# Mutating a nanobody against integration host factor subunit beta

The target is integration host factor subunit beta, part of a bacterial DNA-bending protein.

Target sequence: MTKADIVDQIAERTGLTKKDVAETVDSFLNAVARALANGHHIEIRGFGTFRVKDRKSRIARNPRTGEAVPVPPRKVPVFKVSKELKDMVAQG

Starting nanobody: QVQLQESGGGLVQAGGSLRLSCAVSGITDGFNAVYWYRQAPGKQRELVAIILGFGASNYADSAKGRFTISRDNTKNTVYLQMDNLKPEDTAVYYCNARVDEEDYWGQGTQVTVSS

Co-folded model of the target and the binder:
């Protein structure tokens, strides 16, 4: 199942055009991405939470030479599924 | 404060229909999910249907094709439409609302299906 399949289903169910639905779906995804890039968390009740985690810097080693290779700190986006969505998928 | 009121239970003949209601009050931003459970005498409580706050729903196998969970978008009220009822559907039906990771329970409504 792709984004295009989801857009088609929404358009059929709502009576909105595929173009309007596609633009709205893209705008939602863009809003989520911008919020995460700005360090915000997004809670969608009953669905889950989009969060940003800090991954601290570390030193890795080249396994062939033993040379230290720095890995810089980075922010990592994650999604945490709600209990309610888990319950729905498990049927109980 | 959050309160739940179930209604719509009663006595019905096999093959009949009932519509249960779960009115959720005291909330500002809606609920995360509403669950319908049932418990027959001498049996464990079982999940019958679930609806998420944004409308997605699912059912236990025993309820599929006969029961429909829905909500009124203008009210925080969830319904369980029960069609083609059977004597084995006889139970106390409970709604459970999850709001901001807190669970709230109604007192239950009796459904009795006679043959």
């Amino acid at each position: 199942m792709t984004k295009a399949d989801i857009v088609d289903q929404i358009a059929e169910r709502t009576g909105l055009t595929k173009k309007d639905v596609a633009e709205t779906v893209d705008s939602f995804l863009n809003a989520v991405a911008r919020a995460l890039a700005n360090g915000h968390h997004i809670e969608i009740r009953g669905f889950g939470t989009f969060r940003v985690k800090d991954r601290k810097s570390r030193i890795a080693r080249n396994p062939r030479t033993g040379e230290a290779v720095p890995v810089p700190p980075r922010k990592v986006p994650v999604f945490k599924v709600s209990k309610e969505l888990k319950d729905m998928v498990a049927q109980g | 404060q959050v309160q739940l009121q179930e209604s719509g239970g009663g006595l019905v003949q096999a093959g009949g229909s009932l519509r249960l209601s779960c009115a959720v009050s005291g909330i500002t931003d809606g609920f995360n999910a509403v669950y319908w459970y049932r418990q027959a005498p001498g049996k464990q409580r079982e999940l019958v249907a679930i609806i998420l706050g944004f409308g997605a729903s699912n059912y236990a196998d025993s309820a599929k094709g006969r029961f429909t969970i829905s909500r009124d978008n203008t009210k925080n009220t969830v319904y369980l439409q029960m069609d083609n009822l059977k004597p084995e559907d006889t139970a106390v039906y409970y709604c459970n609302a999850r709001v901001d990771e807190e669970d709230y329970w109604g007192q239950g409504t009796q459904v009795t299906v006679s043959s």

All structures and binding verdicts here come from computation, not experiment. Numbering is sequential along each chain rather than by an antibody scheme.

The starting design covers a target loop and a helix. Nanobody Asp29 and Asp100 form salt bridges with the loop's Arg45, while nanobody Phe54 rests on target Gly46 and Phe47. The nanobody's Ile50, Leu52 and Ala56 gather around Met88 on the helix, and its Tyr35 and Arg98 engage the neighbouring acids.

Each mutant is built on, and compared with, the best design so far, called the working design. Mutated residues always belong to the nanobody, and the partners they touch belong to the target.

## Glycine 30 to lysine, tyrosine 35 to lysine

Q: Gly30 hydrogen-bonds to target Arg45 through the backbone, and Tyr35 packs against and hydrogen-bonds to Asp87. What do two lysines do?

A: Predicted binding is weaker, with no reliable placement on the target. Lysine could pair with Asp87 but may be a poor substitute for the ring's packing.

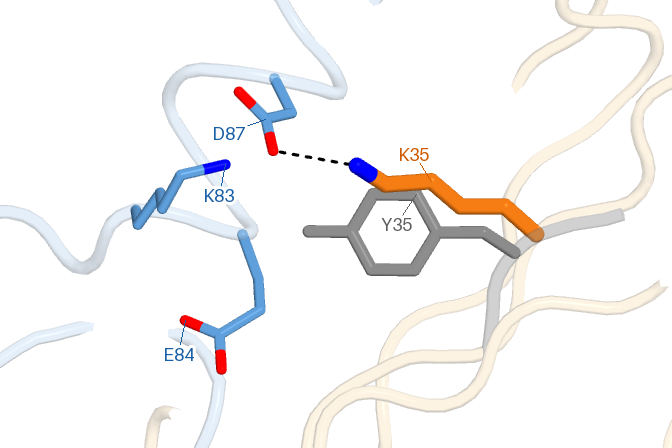
Tyrosine 35 to lysine near Lys83, Glu84 and Asp87, with the old side chain gray, the new one orange and target residues blue. Dashes in these pictures mark polar contacts in a single prediction; a bond that most other predictions lack is treated as absent in the text.

## Aspartate 29 to phenylalanine, tyrosine 59 to leucine

Q: Asp29 forms a salt bridge with target Arg45, while Tyr59 grazes Gln91. How do these hydrophobic replacements fare?

A: The mutant ranks lower. Leu59 still grazes Gln91, but Phe29 finds no steady partner, and packing on Glu84 and Leu85 thins. Losing the Arg45 contact without compensation may contribute.

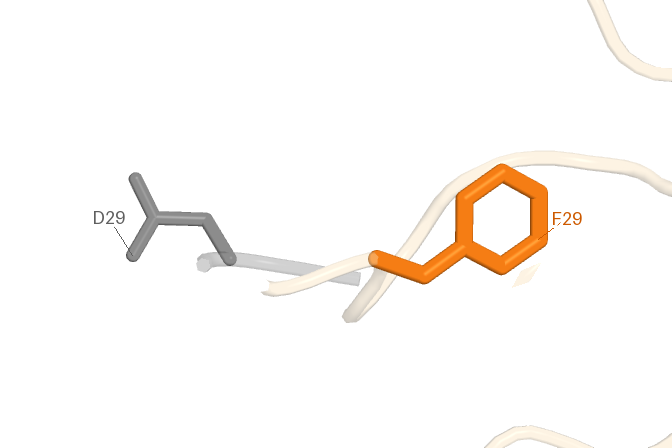
Aspartate 29 to phenylalanine, with the old binder laid onto the new pose and no target residue close enough to draw.

## Asparagine 32 to histidine, asparagine 58 to aspartate

Q: Asn32 touches target Arg45 and Glu84, and Asn58 hydrogen-bonds to the Met88 backbone. What happens when both change?

A: The predicted loss is large, and the pose becomes uncertain. Histidine may crowd its neighbours, or aspartate may miss asparagine's ability to donate a hydrogen bond.

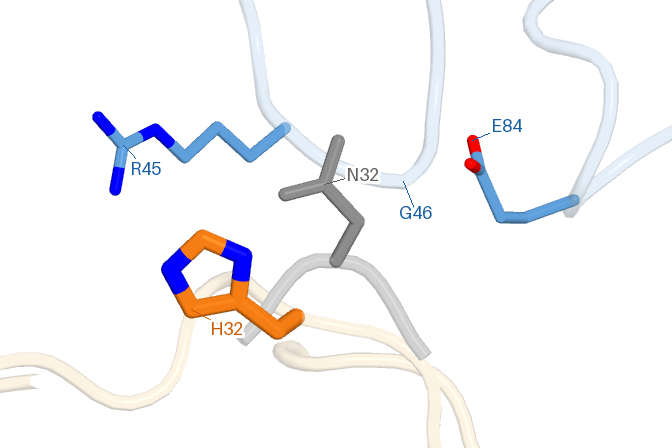
Asparagine 32 to histidine, laid onto the earlier pose beside Arg45, Gly46 and Glu84.

## Tyrosine 35 to phenylalanine, arginine 98 to glutamine

Q: Tyr35 hydrogen-bonds to target Asp87, and Arg98 forms a salt bridge with Glu84 close to the positive Lys83. What follows from removing a hydroxyl and a charge?

A: Predicted binding is much weaker, and no dependable pose emerges. The helix's two acids probably need these partners, though the mutations' separate costs are unknown.

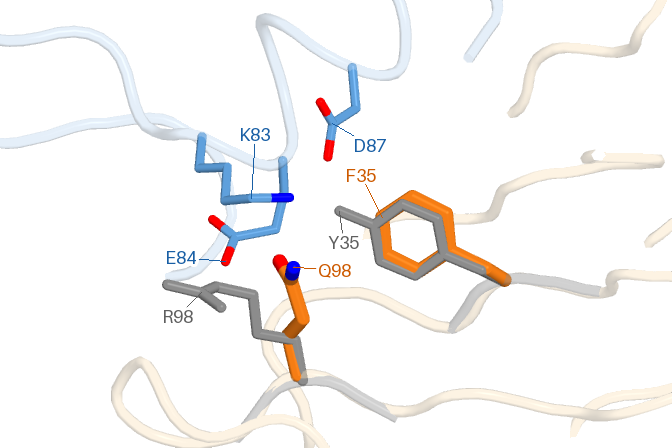
Tyrosine 35 to phenylalanine and arginine 98 to glutamine, laid onto the earlier pose near Lys83, Glu84 and Asp87.

## Aspartate 29 to glycine, glycine 53 to arginine, asparagine 58 to lysine

Q: Asp29 pairs with target Arg45, Gly53 has no steady partner, and Asn58 bonds to the Met88 backbone. What does a more positive surface do?

A: The ranking is about level, and the working design stays. Gly29 makes a backbone hydrogen bond to Arg45, Arg53 packs on it despite their like charges, and Lys58 leans on Met88. New contacts may offset the lost ones.

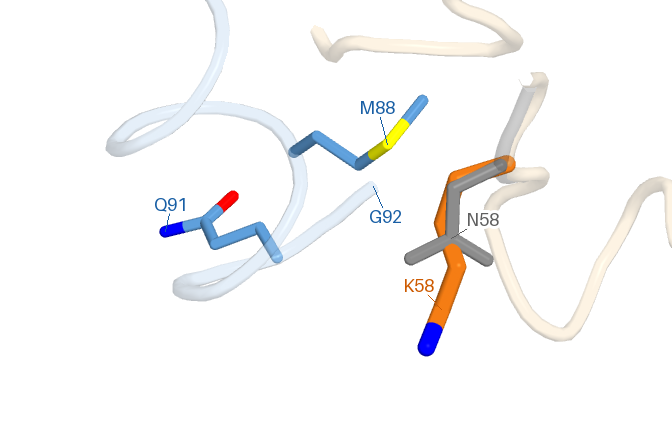
Asparagine 58 to lysine beside Met88, Gln91 and Gly92.

## Threonine 28 to serine, valine 99 to isoleucine

Q: Neither Thr28 nor Val99 steadily touches the target. Does their size matter?

A: Predicted binding is essentially unchanged, so neither mutation is kept. The replacements also lack steady contacts, which probably explains the tie.

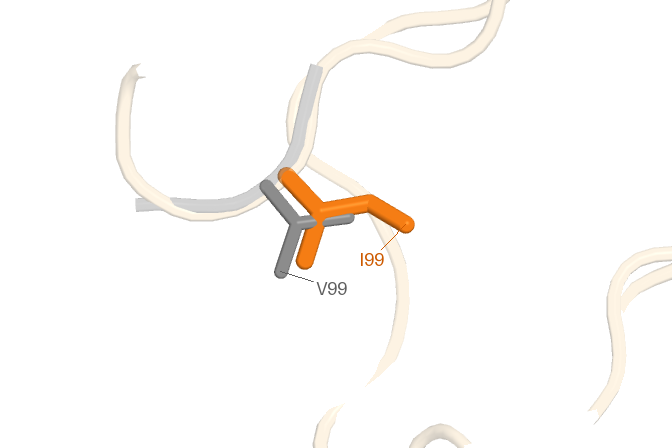
Valine 99 to isoleucine, with no target residue close enough to draw.

## Leucine 52 to proline

Q: Leu52 packs against target Glu84, Leu85 and Met88. How does proline compare?

A: This mutant ranks far lower and has no trustworthy pose. Proline has less reach and constrains the backbone, so it likely disrupts this central packing.

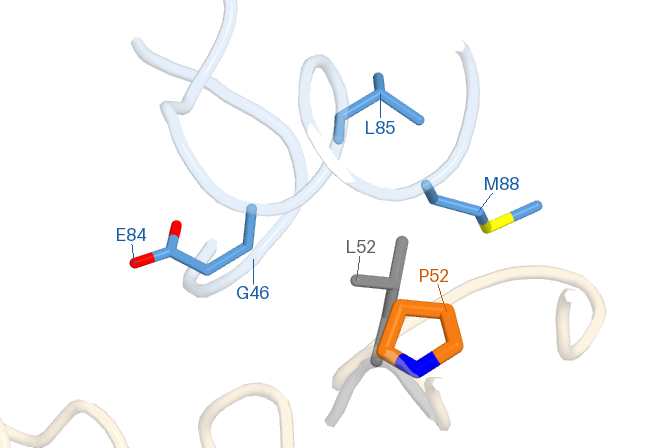
Leucine 52 to proline, laid onto the earlier pose near Gly46, Glu84, Leu85 and Met88.

## Glycine 30 to aspartate, leucine 52 to tyrosine

Q: Gly30 has a backbone hydrogen bond to target Arg45, and Leu52 sits against Glu84, Leu85 and Met88. What do an acid and a ring bring?

A: They bring a large predicted loss and an unsettled pose. Tyrosine may be too bulky and polar for leucine's place, although Asp30 could also be responsible.

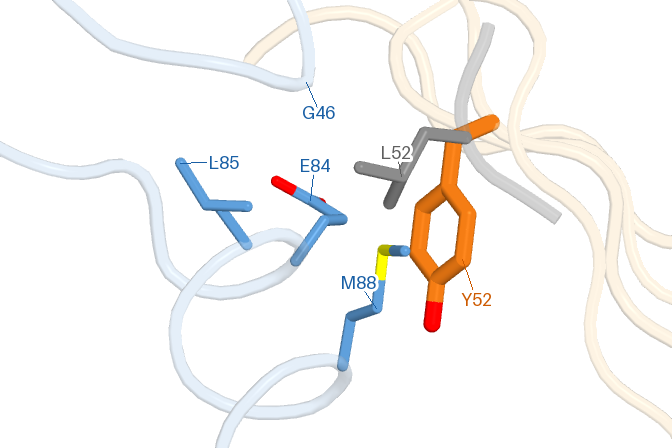
Leucine 52 to tyrosine near Gly46, Glu84, Leu85 and Met88.

## Glycine 53 to asparagine

Q: Gly53, in CDR2, makes no steady target contact. What does adding a small amide do?

A: It gives a predicted gain, and this mutant becomes the working design. Asn53 packs on target Arg45, plausibly helping by adding contact without adding a repelling charge.

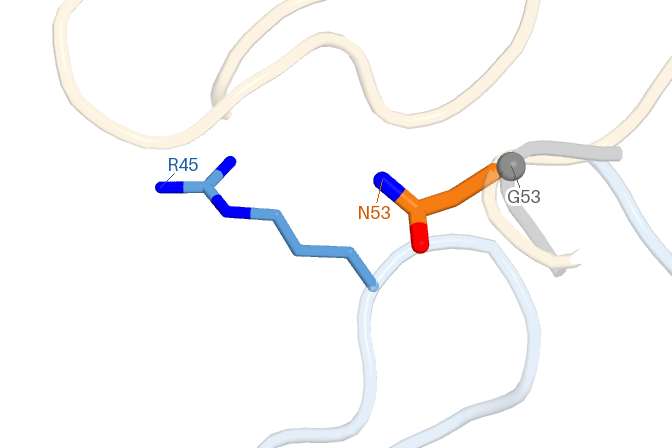
Glycine 53 to asparagine beside Arg45.

## Glycine 30 to isoleucine, asparagine 58 to histidine

Q: Gly30 now only brushes target Arg45, while Asn58 bonds to the Met88 backbone and touches Gln91. How do larger residues fare?

A: The mutant ranks lower and is dropped. Ile30 makes a backbone hydrogen bond to Arg45, but His58 merely packs on Met88. Bonds to Arg45 reshuffle and nanobody Ile50 leaves Asp87, suggesting a less favourable fit.

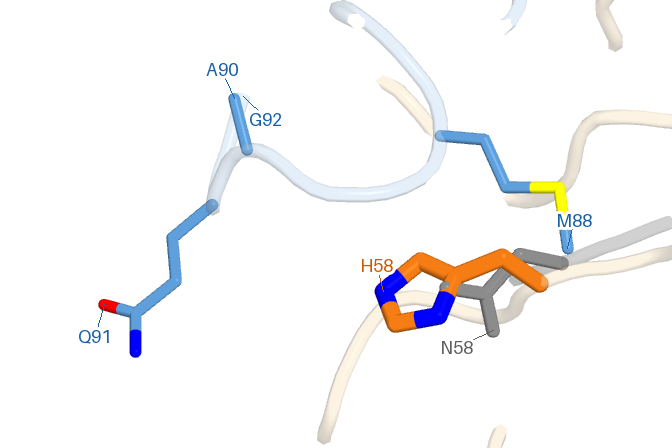
Asparagine 58 to histidine beside Met88, Ala90, Gln91 and Gly92.

## Aspartate 29 to arginine, asparagine 58 to serine

Q: Asp29 holds target Arg45 by a salt bridge and a backbone hydrogen bond, and Asn58 contacts Met88 and Gln91. What comes of reversing one charge and shortening the other residue?

A: Predicted binding is stronger, and both mutations carry forward. Ser58 hydrogen-bonds to Gln91, which also gains contacts from nanobody Ile50 and Tyr59. Serine may let the helix end settle closer, outweighing the like charges of Arg29 and Arg45, but neither mutation is tested alone.

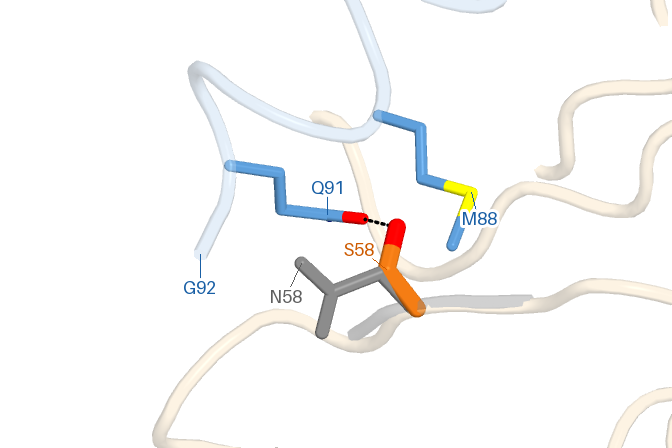
Asparagine 58 to serine beside Met88, Gln91 and Gly92.

## Arginine 29 to glutamine, isoleucine 50 to histidine, asparagine 53 to glutamine

Q: Arg29 lies near target Arg45, Asn53 packs on it, and Ile50 touches Asp87, Met88 and Gln91. How does this trio of mutations rank?

A: It ranks far lower, without a credible pose. A polar ring against Met88 is one plausible cause, though either glutamine may contribute.

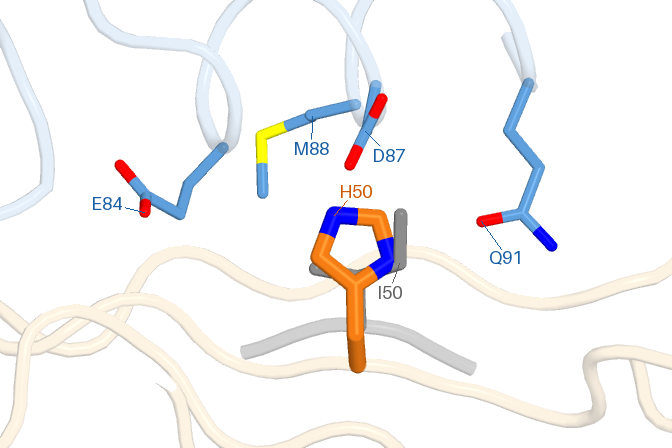
Isoleucine 50 to histidine near Glu84, Asp87, Met88 and Gln91.

## Phenylalanine 31 to tryptophan, phenylalanine 54 to tyrosine, serine 57 to threonine

Q: Phe31 has no steady partner, Phe54 packs on target Gly46 and Phe47, and Ser57 grazes Met88. What happens when each grows a little?

A: A predicted gain makes this the working design. Tyr54 keeps the packing and adds a hydrogen bond to the Gly46 backbone, while Arg29 and Asn53 gain backbone-mediated bonds with Arg45. Trp31 and Thr57 add no contacts, so the new hydroxyl is a likely but unproven contributor.

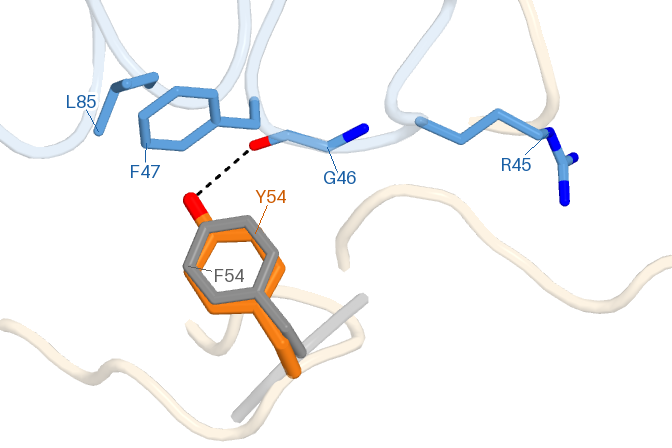
Phenylalanine 54 to tyrosine beside Arg45, Gly46, Phe47 and Leu85.

## Arginine 29 to serine, leucine 52 to methionine, tyrosine 54 to phenylalanine

Q: Arg29 packs on and bonds to target Arg45, Leu52 touches Glu84 and Met88, and Tyr54 bonds to Gly46. What do these swaps do?

A: Predicted binding weakens, so the working design stands. Ser29 keeps only the backbone bond, Met52 trades Met88 for Gly46 and Leu85, and Phe54 loses the hydrogen bond. Any of these could matter.

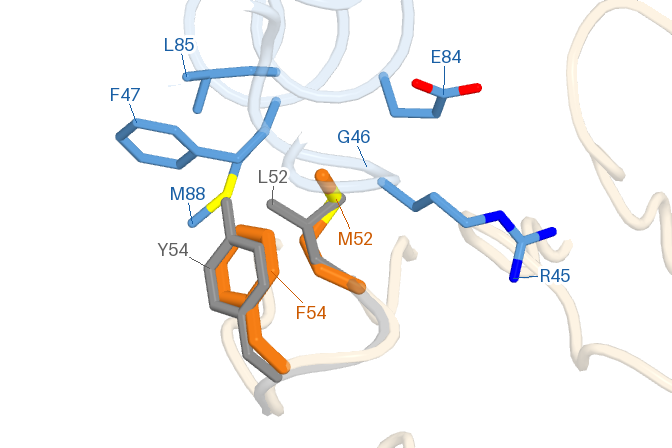
Leucine 52 to methionine and tyrosine 54 to phenylalanine among Arg45, Gly46, Phe47, Glu84, Leu85 and Met88.

## Arginine 29 to tyrosine, serine 58 to leucine, arginine 98 to glutamine

Q: Arg29 contacts target Arg45, Ser58 touches Met88 and bonds to Gln91, and Arg98 pairs with Glu84. How does the design respond?

A: The predicted loss is large, leaving no reliable pose. Both mutants carrying Gln98 fall sharply, hinting that the Glu84 salt bridge matters, though leucine also cannot make serine's side-chain hydrogen bond.

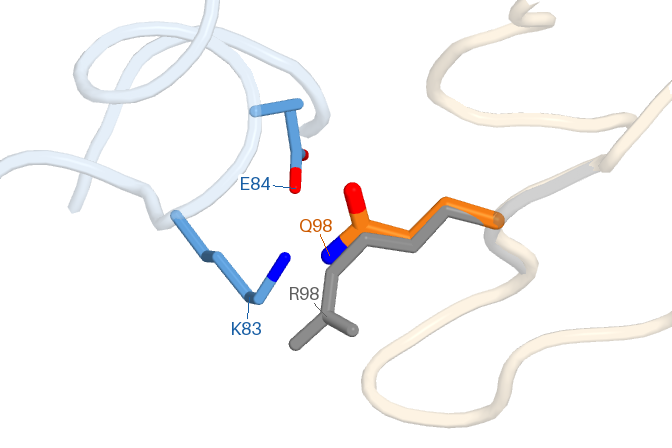
Arginine 98 to glutamine, laid onto the earlier pose near Lys83 and Glu84.

## Glycine 30 to lysine, leucine 52 to phenylalanine, tyrosine 59 to phenylalanine

Q: Gly30 and Tyr59 make backbone hydrogen bonds to target Arg45 and Gln91 respectively, and Leu52 packs on Glu84 and Met88. What do these replacements do?

A: The mutant ranks lower and is set aside. Both backbone bonds survive, and Phe52 additionally reaches Gly46 and Leu85. However, nanobody Arg29 and Asn32 lose hydrogen bonds and Ile50 leaves Gln91, so added bulk may displace its neighbours.

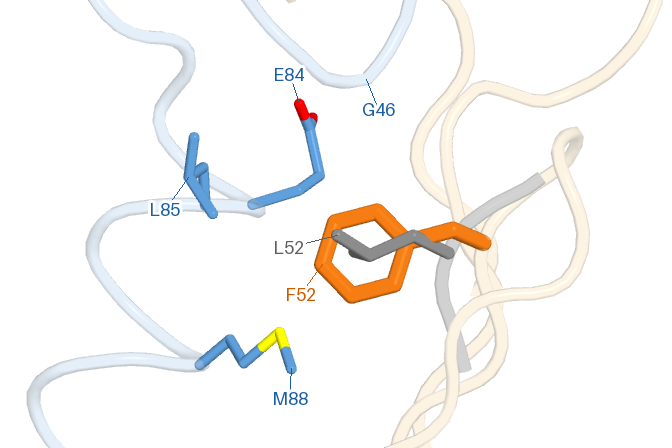
Leucine 52 to phenylalanine beside Gly46, Glu84, Leu85 and Met88.

## The final design and what the target wants

The best design carries Arg29, Trp31, Asn53, Tyr54, Thr57 and Ser58. It ranks far higher than the start, and its predicted interface is moderately confident.

Final sequence: QVQLQESGGGLVQAGGSLRLSCAVSGITRGWNAVYWYRQAPGKQRELVAIILNYGATSYADSAKGRFTISRDNTKNTVYLQMDNLKPEDTAVYYCNARVDEEDYWGQGTQVTVSS

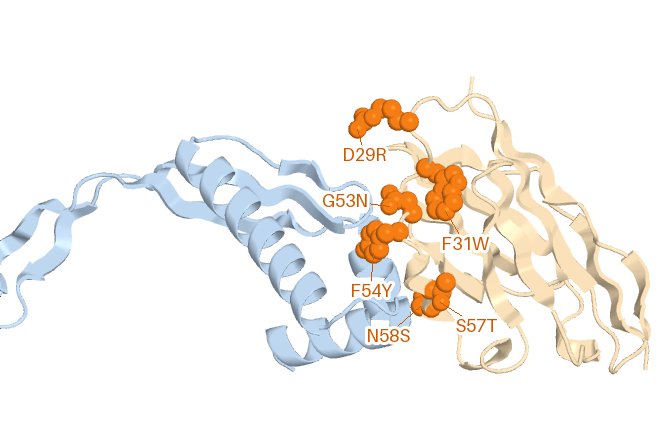
The whole final complex, with the target pale blue, the binder pale orange and side chains that differ from the start as orange spheres.

At the target loop, the predictions favor surrounding Arg45 with nanobody Asn32, Asn53, Asp100 and backbone bonds from positions 29 and 30. Position 29 need not be acidic. Tyr54 suits target Gly46 and Phe47 by offering both a ring and a hydroxyl.

At the helix, they favor aliphatic Ile50 and Leu52 against target Met88, Arg98 for Glu84, Tyr35 for Asp87, and a small polar Ser58 for Gln91.

They argue against proline at nanobody position 52. More tentatively, since these mutations came in combinations, they discourage rings or methionine there, histidine at 32 or 50, any side chain at 30, and removing the partners of the helix's two acids.